# Nanobody replacements against the TonB C-terminal region

The target was the C-terminal region of a possible energy transducer TonB from an unclassified Marinobacter.

Target sequence: MRHLSAYRDYPRRARRLGLQGTPVVMFEFDRAGQLLSYRLLEGSPHRILDDAALNMLKQASPFPPVPDDMTSETFRFQLPVAFQLR

Starting nanobody, numbered sequentially like the target: QVQLAESGGGLVQPGGSLRLSCSASGGYFLIFYMGWYRQAPGKQRELVASIFSGGGGDTNYADSVKGRFTISRDNVEKRVYLEMNNLKPEDTAVYYCNAIGLFGQYWGQGTQVTVSS

Predicted complex (target, then binder):
């Protein structure tokens, strides 16, 4: 599943400075995977990580379509985006 | 790289119980849908149960397993479970974990469940 690493980039400056955090984004998408809305629900200590999380979300859209066994028209999701150095 | 690993399959007598587990590991995967599918010899793969991890946590079950199987998800450990009770010979199949996330769809390698007297 190589596509996941292509979308989540640890910003190089943040990595060099040792910045870590877990912004939480909230977003909504439709059955076709089209992003309808998004926002930062909870920020990290660092704006650069918050922006990276939001950018990842925009770049991942459109998402894979939702299977028809799920009948809702829209789907809402909270996503913690971890930036950690190990 | 996302990898799904199923466990919990095996040989059980009719009326018995098994609990399947599917763990997700690897890079940065963000899953909003997980499901269990099964495929018996000579048959097409069919949905058994599914769960959406957003808002309301919607679940869905094939009619043939309603009341006997329960799907659940542990978001902390990134696992999905299928509790299978009152197993019947017709439940014999390879069971596959399926996950759909922001960046793609993933399948496990499968775990064999055999219900035989």
């Amino acid at each position: 599943m190589r596509h996941l690493s292509a979308y989540r980039d640890y910003p190089r400056r943040a990595r060099r400075l040792g910045l870590q955090g877990t912004p939480v984004v909230m977003f909504e998408f439709d059955r076709a995977g089209q992003l309808l809305s998004y926002r930062l629900l909870e920020g990290s200590p660092h704006r650069i990580l918050d922006d990276a999380a939001l950018n990842m979300l925009k770049q991942a859209s459109p998402f894979p379509p939702v299977p028809d066994d799920m009948t809702s028209e829209t789907f809402r999701f909270q996503l913690p985006v971890a930036f950690q150095l190990r | 790289q996302v990898q799904l690993a199923e466990s919990g399959g095996g040989l059980v007598q009719p009326g018995g119980s098994l609990r399947l587990s599917c763990s997700a590991s690897g890079g940065y995967f963000l899953i909003f849908y997980m499901g269990w599918y099964r495929q018996a010899p000579g048959k097409q793969r069919e949905l058994v149960a599914s769960i959406f991890s957003g808002g309301g946590g919607d679940t869905n079950y094939a009619d043939s397993v309603k009341g006997r199987f329960t799907i659940s998800r542990d978001n902390v450990e990134k696992r999905v479970y299928l509790e299978m009770n009152n197993l019947k010979p017709e439940d014999t199949a390879v069971y596959y974990c399926n996950a759909i996330g922001l960046f793609g769809q993933y399948w496990g390698q499968g775990t064999q469940v055999t219900v035989s007297s």

All structures and binding effects described here were computed, and none was measured.

## The target loop around Asp69

The first trial changed binder Tyr33 to Phe in CDR1 and Ser50 to Arg in CDR2. Both old residues hydrogen-bonded to target Asp69, and Tyr33 also lay against Pro67 and Met70. Predicted affinity increased, and this became the incumbent. Arg50 formed a salt bridge with Asp69, while Phe33 settled among target Val66, Pro67, Met70 and Phe75. The pair plausibly divided the work, with a cation serving the acid and a nonpolar ring serving the hydrophobic patch.

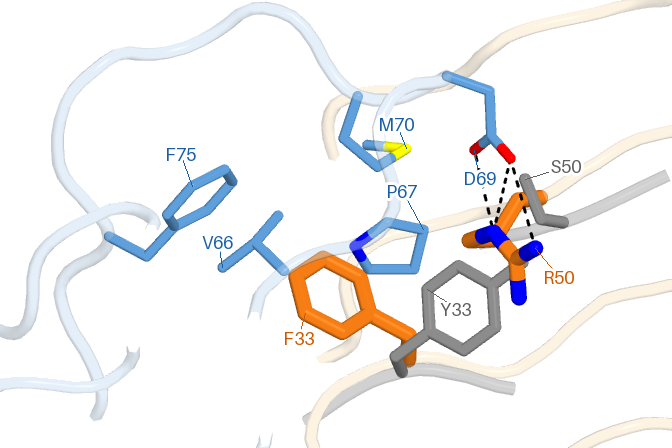
Tyr33 to Phe and Ser50 to Arg near target Val66, Pro67, Asp69, Met70 and Phe75, with old side chains gray, new ones orange and target residues blue. Only one of the repeated predictions is pictured each time, with dashes for its possible hydrogen bonds; only those that persist from model to model count as bonds in the text.

Next came Asp58 to Lys in CDR2, where the aspartate had hydrogen-bonded to target Ser72. The variant scored above the incumbent and took its place. Lysine kept that bond, so the benefit may have come from having a positive charge near an acidic loop, although contacts also shifted in CDR1 and CDR3.

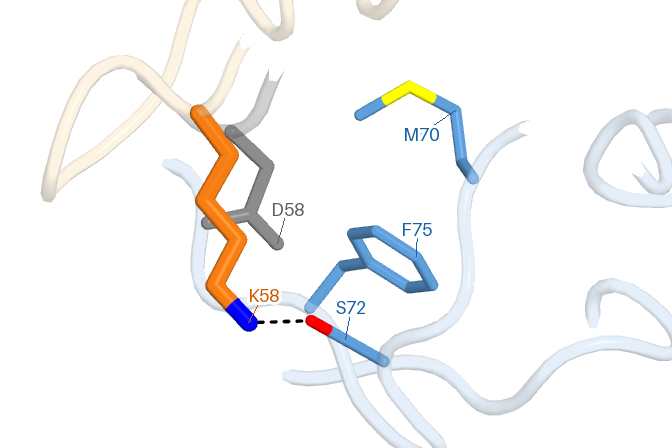
Asp58 to Lys beside target Met70, Ser72 and Phe75.

## The target's N-terminus and the strand around Phe77

Trial 3 combined binder Phe29 to Met (CDR1) with Phe103 to Leu (CDR3). The former had rested on target Pro80, the latter on Tyr7 and Ala60. The pair was predicted to be tolerated, with no real gain, and the incumbent stayed. Met29 only grazed target Leu4, and Leu103 moved to Arg2 and His3, suggesting that these positions could trade partners.

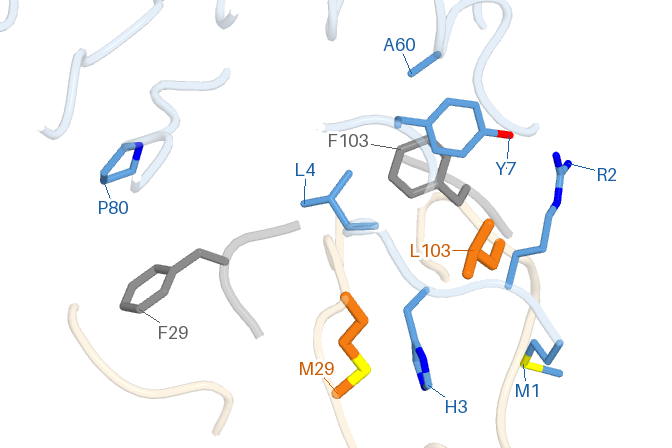
Phe29 to Met and Phe103 to Leu with target Arg2, His3, Leu4, Tyr7, Ala60 and Pro80.

Trial 4 changed Leu30 to Ser in CDR1 and Ser53 to Gly in CDR2. Leu30 had contacted target Tyr7, while Ser53 hardly reached Phe77. Computed binding went up, and both replacements were carried forward. Ser30 merely brushed target Phe77 and Leu79, and Gly53 stayed marginal, so the contacts did not explain the gain.

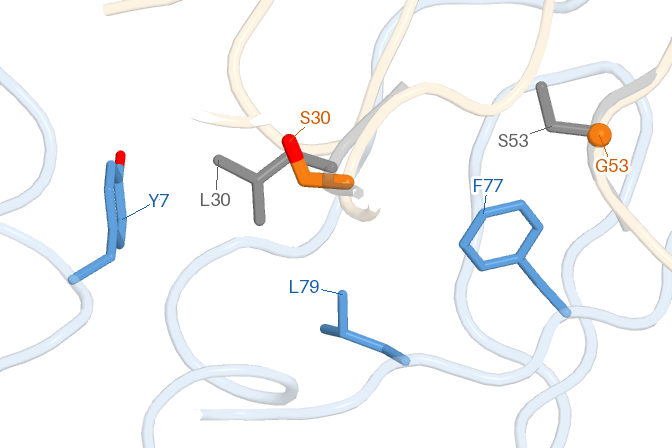
Leu30 to Ser and Ser53 to Gly near target Tyr7, Phe77 and Leu79.

In CDR3, trial 5 made Gly101 to Trp and Leu102 to Gln. The glycine had skimmed target Pro64, and the leucine had nestled against Met56, Ala60 and Phe63. This variant was predicted to bind far more weakly. Trp101 met target Met1 and His3, and Gln102 met His3 and Leu4. Added bulk, a polar amide or both probably drew the loop off its hydrophobic patch.

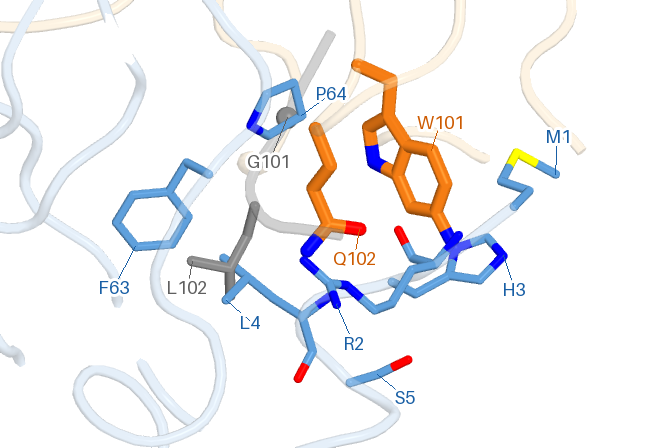
Gly101 to Trp and Leu102 to Gln with target Met1, His3, Leu4, Phe63 and Pro64.

## CDR1 and the target's phenylalanines

Binder Phe32 sat among target Phe27, Phe29, Phe63 and Phe77, and binder Arg50 paired with Asp69. Trial 6 changed Phe32 to Ile and Arg50 to Glu. Predicted affinity decreased sharply, and the complex could not be modelled reliably. Glutamate would likely repel Asp69 and isoleucine would fill the aromatic cluster less well, but their effects were not separated.

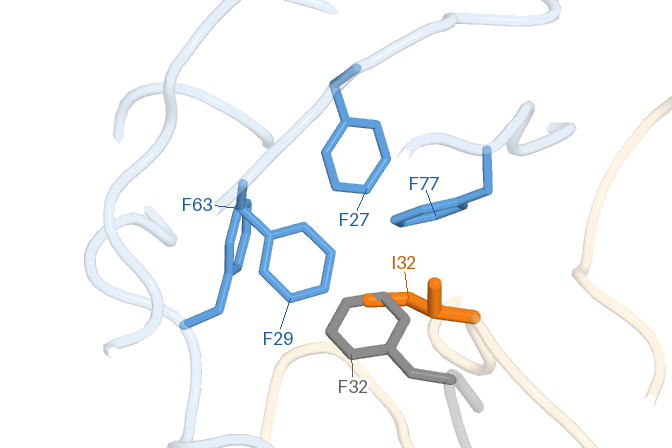
Phe32 to Ile with target Phe27, Phe29, Phe63 and Phe77.

Trial 7 tried binder Phe29 to Trp and Gly53 to Arg, where the old residues touched target Pro80 and, faintly, Phe77, respectively. It scored about level with the incumbent and was not kept. Trp29 reached target Met56 and Leu79, and Arg53 lay on Phe77. Both sites apparently had room for bulk without rewarding it.

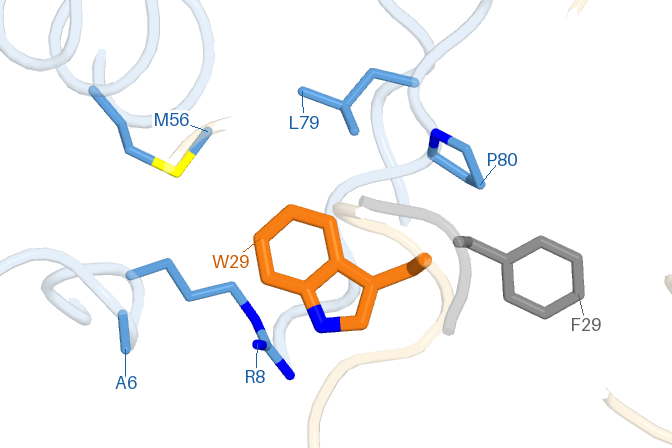
Phe29 to Trp near target Met56, Leu79 and Pro80.

Phe33 to Leu and, in CDR3, Gly104 to Ala made up trial 8. Binder Phe33 had covered target Val66, Pro67, Met70 and Phe75, while Gly104 just reached Pro64. The pair was predicted to be severely damaging, and no dependable binding arrangement emerged. Leucine may have underfilled the patch, or CDR3 may have needed glycine's flexibility.

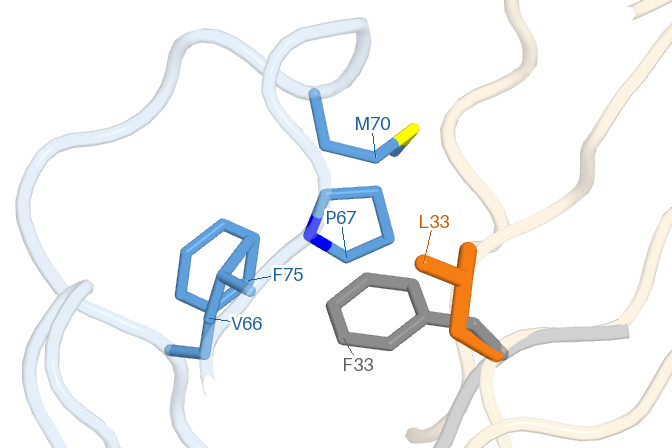
Phe33 to Leu, laid onto the incumbent's pose, with target Val66, Pro67, Met70 and Phe75.

Trial 9 made only Phe33 to Tyr, restoring the starting residue over that same patch. Computed binding went down. Tyrosine kept the ring's contacts and added target Phe29, but did not regain its hydrogen bond to Asp69, and binder Lys58 lost its bond to Ser72. With Arg50 serving the acid, the hydroxyl was probably an unhelpful polar group in nonpolar surroundings.

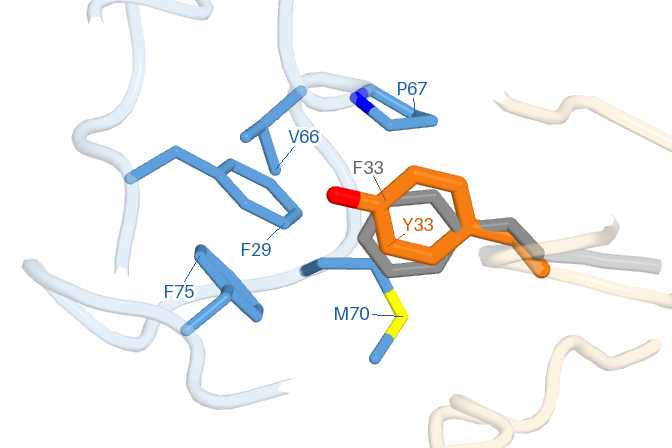
Phe33 to Tyr among target Phe29, Val66, Pro67, Met70 and Phe75.

Trial 10 paired binder Phe32 to Leu, in the aromatic cluster, with Leu102 to Gln, at the contact with target Met56, Ala60 and Phe63. The variant scored far below the incumbent, and its placement was uncertain. Both old residues touched Phe63, so one continuous hydrophobic contact may have been weakened from both sides.

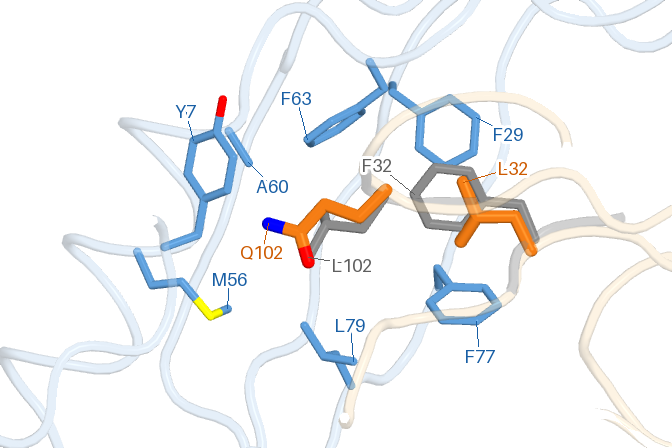
Phe32 to Leu and Leu102 to Gln, laid onto the incumbent's pose, with target Phe29, Met56, Ala60, Phe63 and Phe77.

Binder Ile31 made only glancing contact with target Phe77, and trial 11 changed Ile31 to Leu. Predicted affinity decreased steeply. Leucine was just as peripheral, yet binder Phe29, Asn60 and Phe103 lost contacts with target Pro80, Asp69 and Leu4, respectively. Its own contacts offered no explanation, but isoleucine's branching near the backbone may have helped shape CDR1.

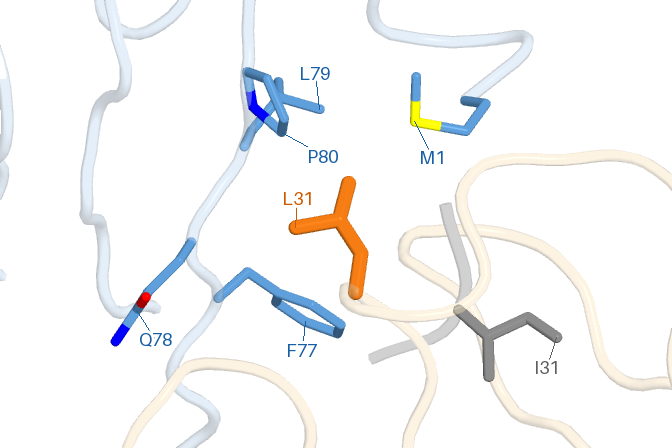
Ile31 to Leu, with the old binder laid onto the new pose, near target Phe77, Gln78, Leu79 and Pro80.

Trial 12 took binder Phe32 to Glu, amid the target phenylalanines, and Gly104 to Leu, at the fringe of target Pro64. Computed binding went down heavily, leaving no trustworthy model of the complex. Burying a carboxylate among aromatic rings would be costly, though losing the glycine could also have contributed.

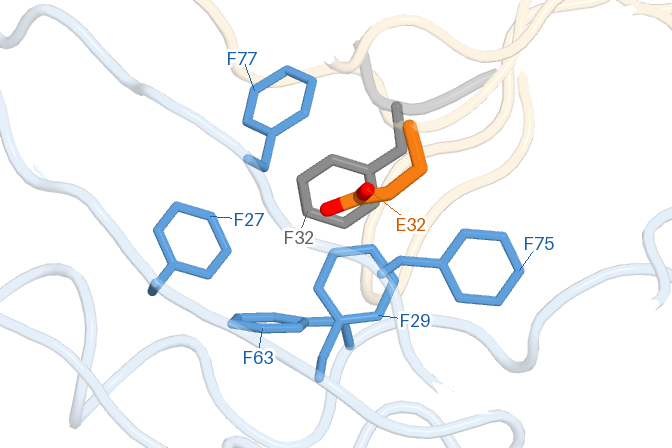
Phe32 to Glu, laid onto the incumbent's pose, with target Phe27, Phe29, Phe63 and Phe77.

## The hydrophobic center and its CDR2 and CDR3 flanks

In trial 13, binder Phe32 to Ser was the sole replacement, again in the aromatic cluster. The design was predicted to bind more weakly. Serine contacted only target Phe77, while binder Phe33 picked up target Phe29 and binder Leu102 picked up Phe27. These neighbors seemingly compensated in part for the missing ring. The milder loss also cautioned against blaming position 32 alone for the paired results.

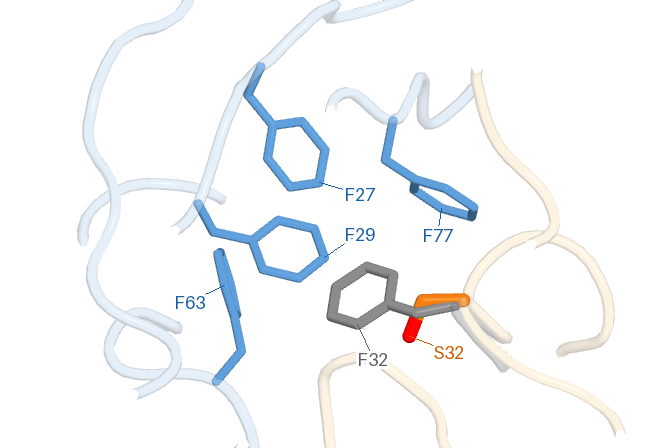
Phe32 to Ser facing target Phe27, Phe29, Phe63 and Phe77.

Trial 14 joined Phe33 to Val with Phe103 to Asn. The binder's rings had lain on the patch around target Pro67 and on Leu4 and Tyr7, respectively. The combination was predicted to be highly damaging and gave no credible docked structure. Shrinking one hydrophobic side chain while making another polar likely removed too much packing.

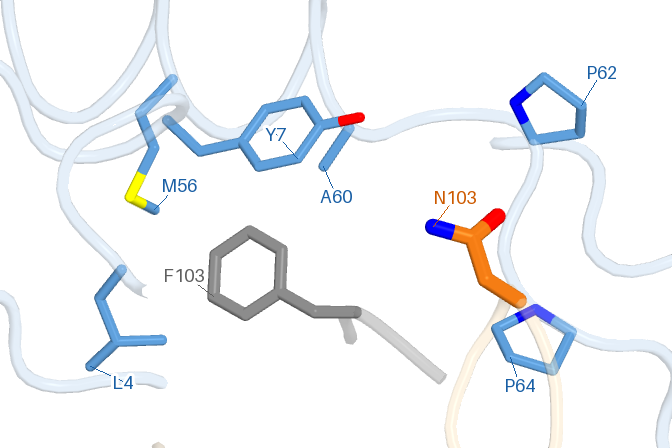
Phe103 to Asn, laid onto the incumbent's pose, near target Leu4, Tyr7, Ala60 and Pro64.

Trial 15 returned to the binder residue inside the phenylalanine cluster with Phe32 to Trp. Predicted affinity was essentially unchanged, so the incumbent remained. Tryptophan touched the same target residues, which suggested that the site accepted a larger aromatic ring without benefiting from it.

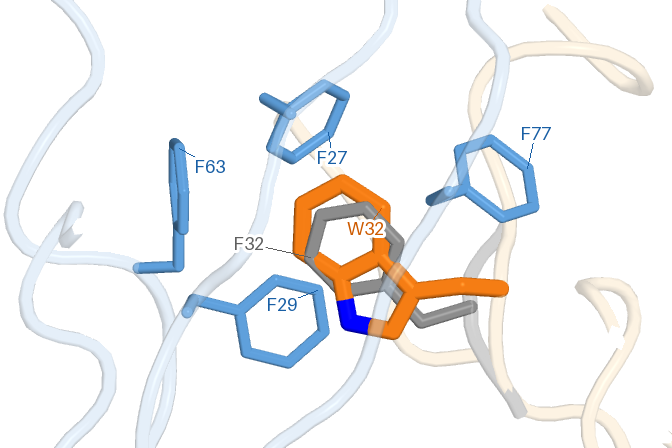
Phe32 to Trp among target Phe27, Phe29, Phe63 and Phe77.

In CDR2, trial 16 made Gly53 to Tyr and Lys58 to Tyr. The glycine had scarcely met target Phe77, and the lysine had hydrogen-bonded to Ser72. The variant scored below the incumbent. Tyr53 remained marginal, while Tyr58 leaned on Ser72 and Phe75 without the hydrogen bond. Losing that bond and the charge may have outweighed the added packing and a new backbone bond from binder Gly55 to target Arg76.

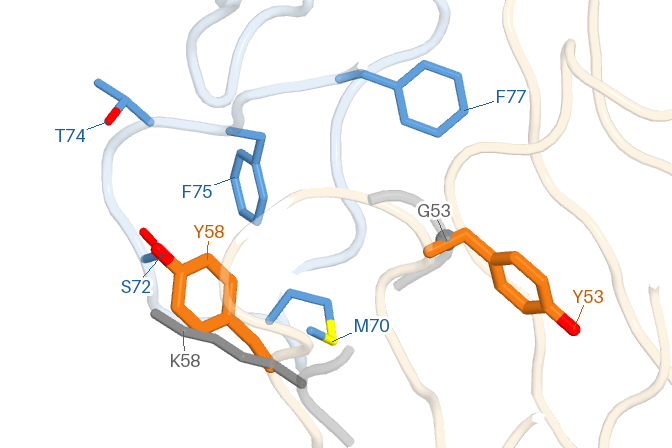
Gly53 to Tyr and Lys58 to Tyr near target Ser72, Phe75 and Phe77.

Trial 17 changed binder Phe32 to Met and Leu102 to Met, at the aromatic cluster and the adjoining Met56, Ala60 and Phe63 patch. Predicted affinity decreased greatly, and the binding geometry was unresolved. Methionine is hydrophobic but flexible, so shape probably mattered here as well as oiliness.

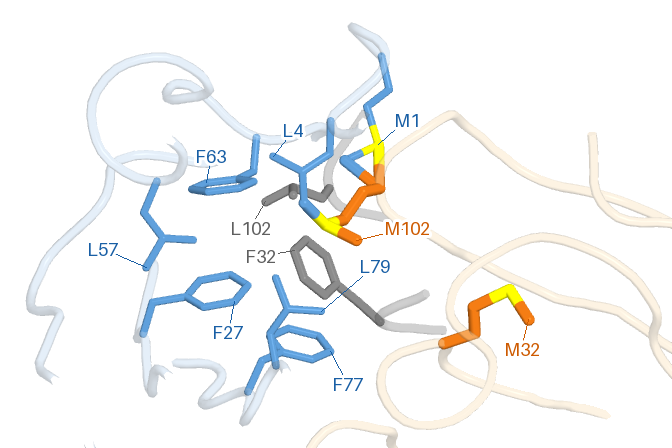
Phe32 to Met and Leu102 to Met, laid onto the incumbent's pose, with target Phe27, Leu57, Phe63 and Phe77.

## The interface as a whole

The best design came from trial 4 and carried Leu30 to Ser, Tyr33 to Phe, Ser50 to Arg, Ser53 to Gly and Asp58 to Lys. It was predicted to bind far more tightly than the start, with a confidently modelled interface.

Final sequence: QVQLAESGGGLVQPGGSLRLSCSASGGYFSIFFMGWYRQAPGKQRELVARIFGGGGGKTNYADSVKGRFTISRDNVEKRVYLEMNNLKPEDTAVYYCNAIGLFGQYWGQGTQVTVSS

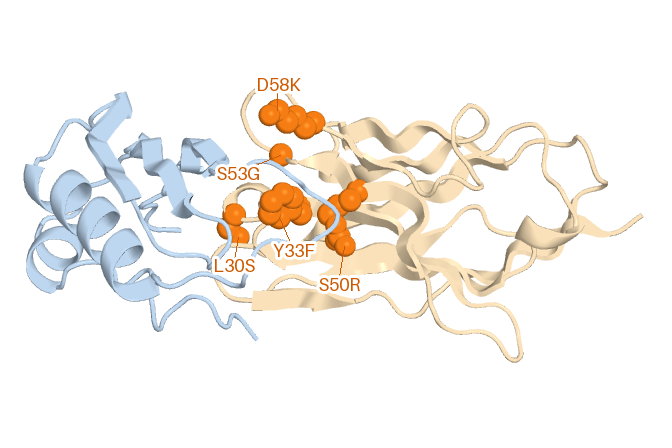
The final complex, with the target pale blue, the binder pale orange and the side chains that differ from the start as orange spheres.

The predictions favored a hydrophobic center with positive charge beside it. The target's phenylalanine cluster suited Phe or Trp at binder position 32, and the patch around target Pro67 suited Phe over Tyr at binder position 33. The best design also placed Leu102 against target Met56, Ala60 and Phe63, Arg50 against Asp69, and Lys58 against Ser72, although Leu102 and Arg50 were never varied alone.

Binder positions 29, 53 and 103 accepted some substitution, whereas Ile31 was sensitive despite its slight contact. The predictions argued against small or polar side chains in the hydrophobic center and, less certainly because the replacements came in pairs, against an acid facing target Asp69 or replacing binder Gly101 or Gly104.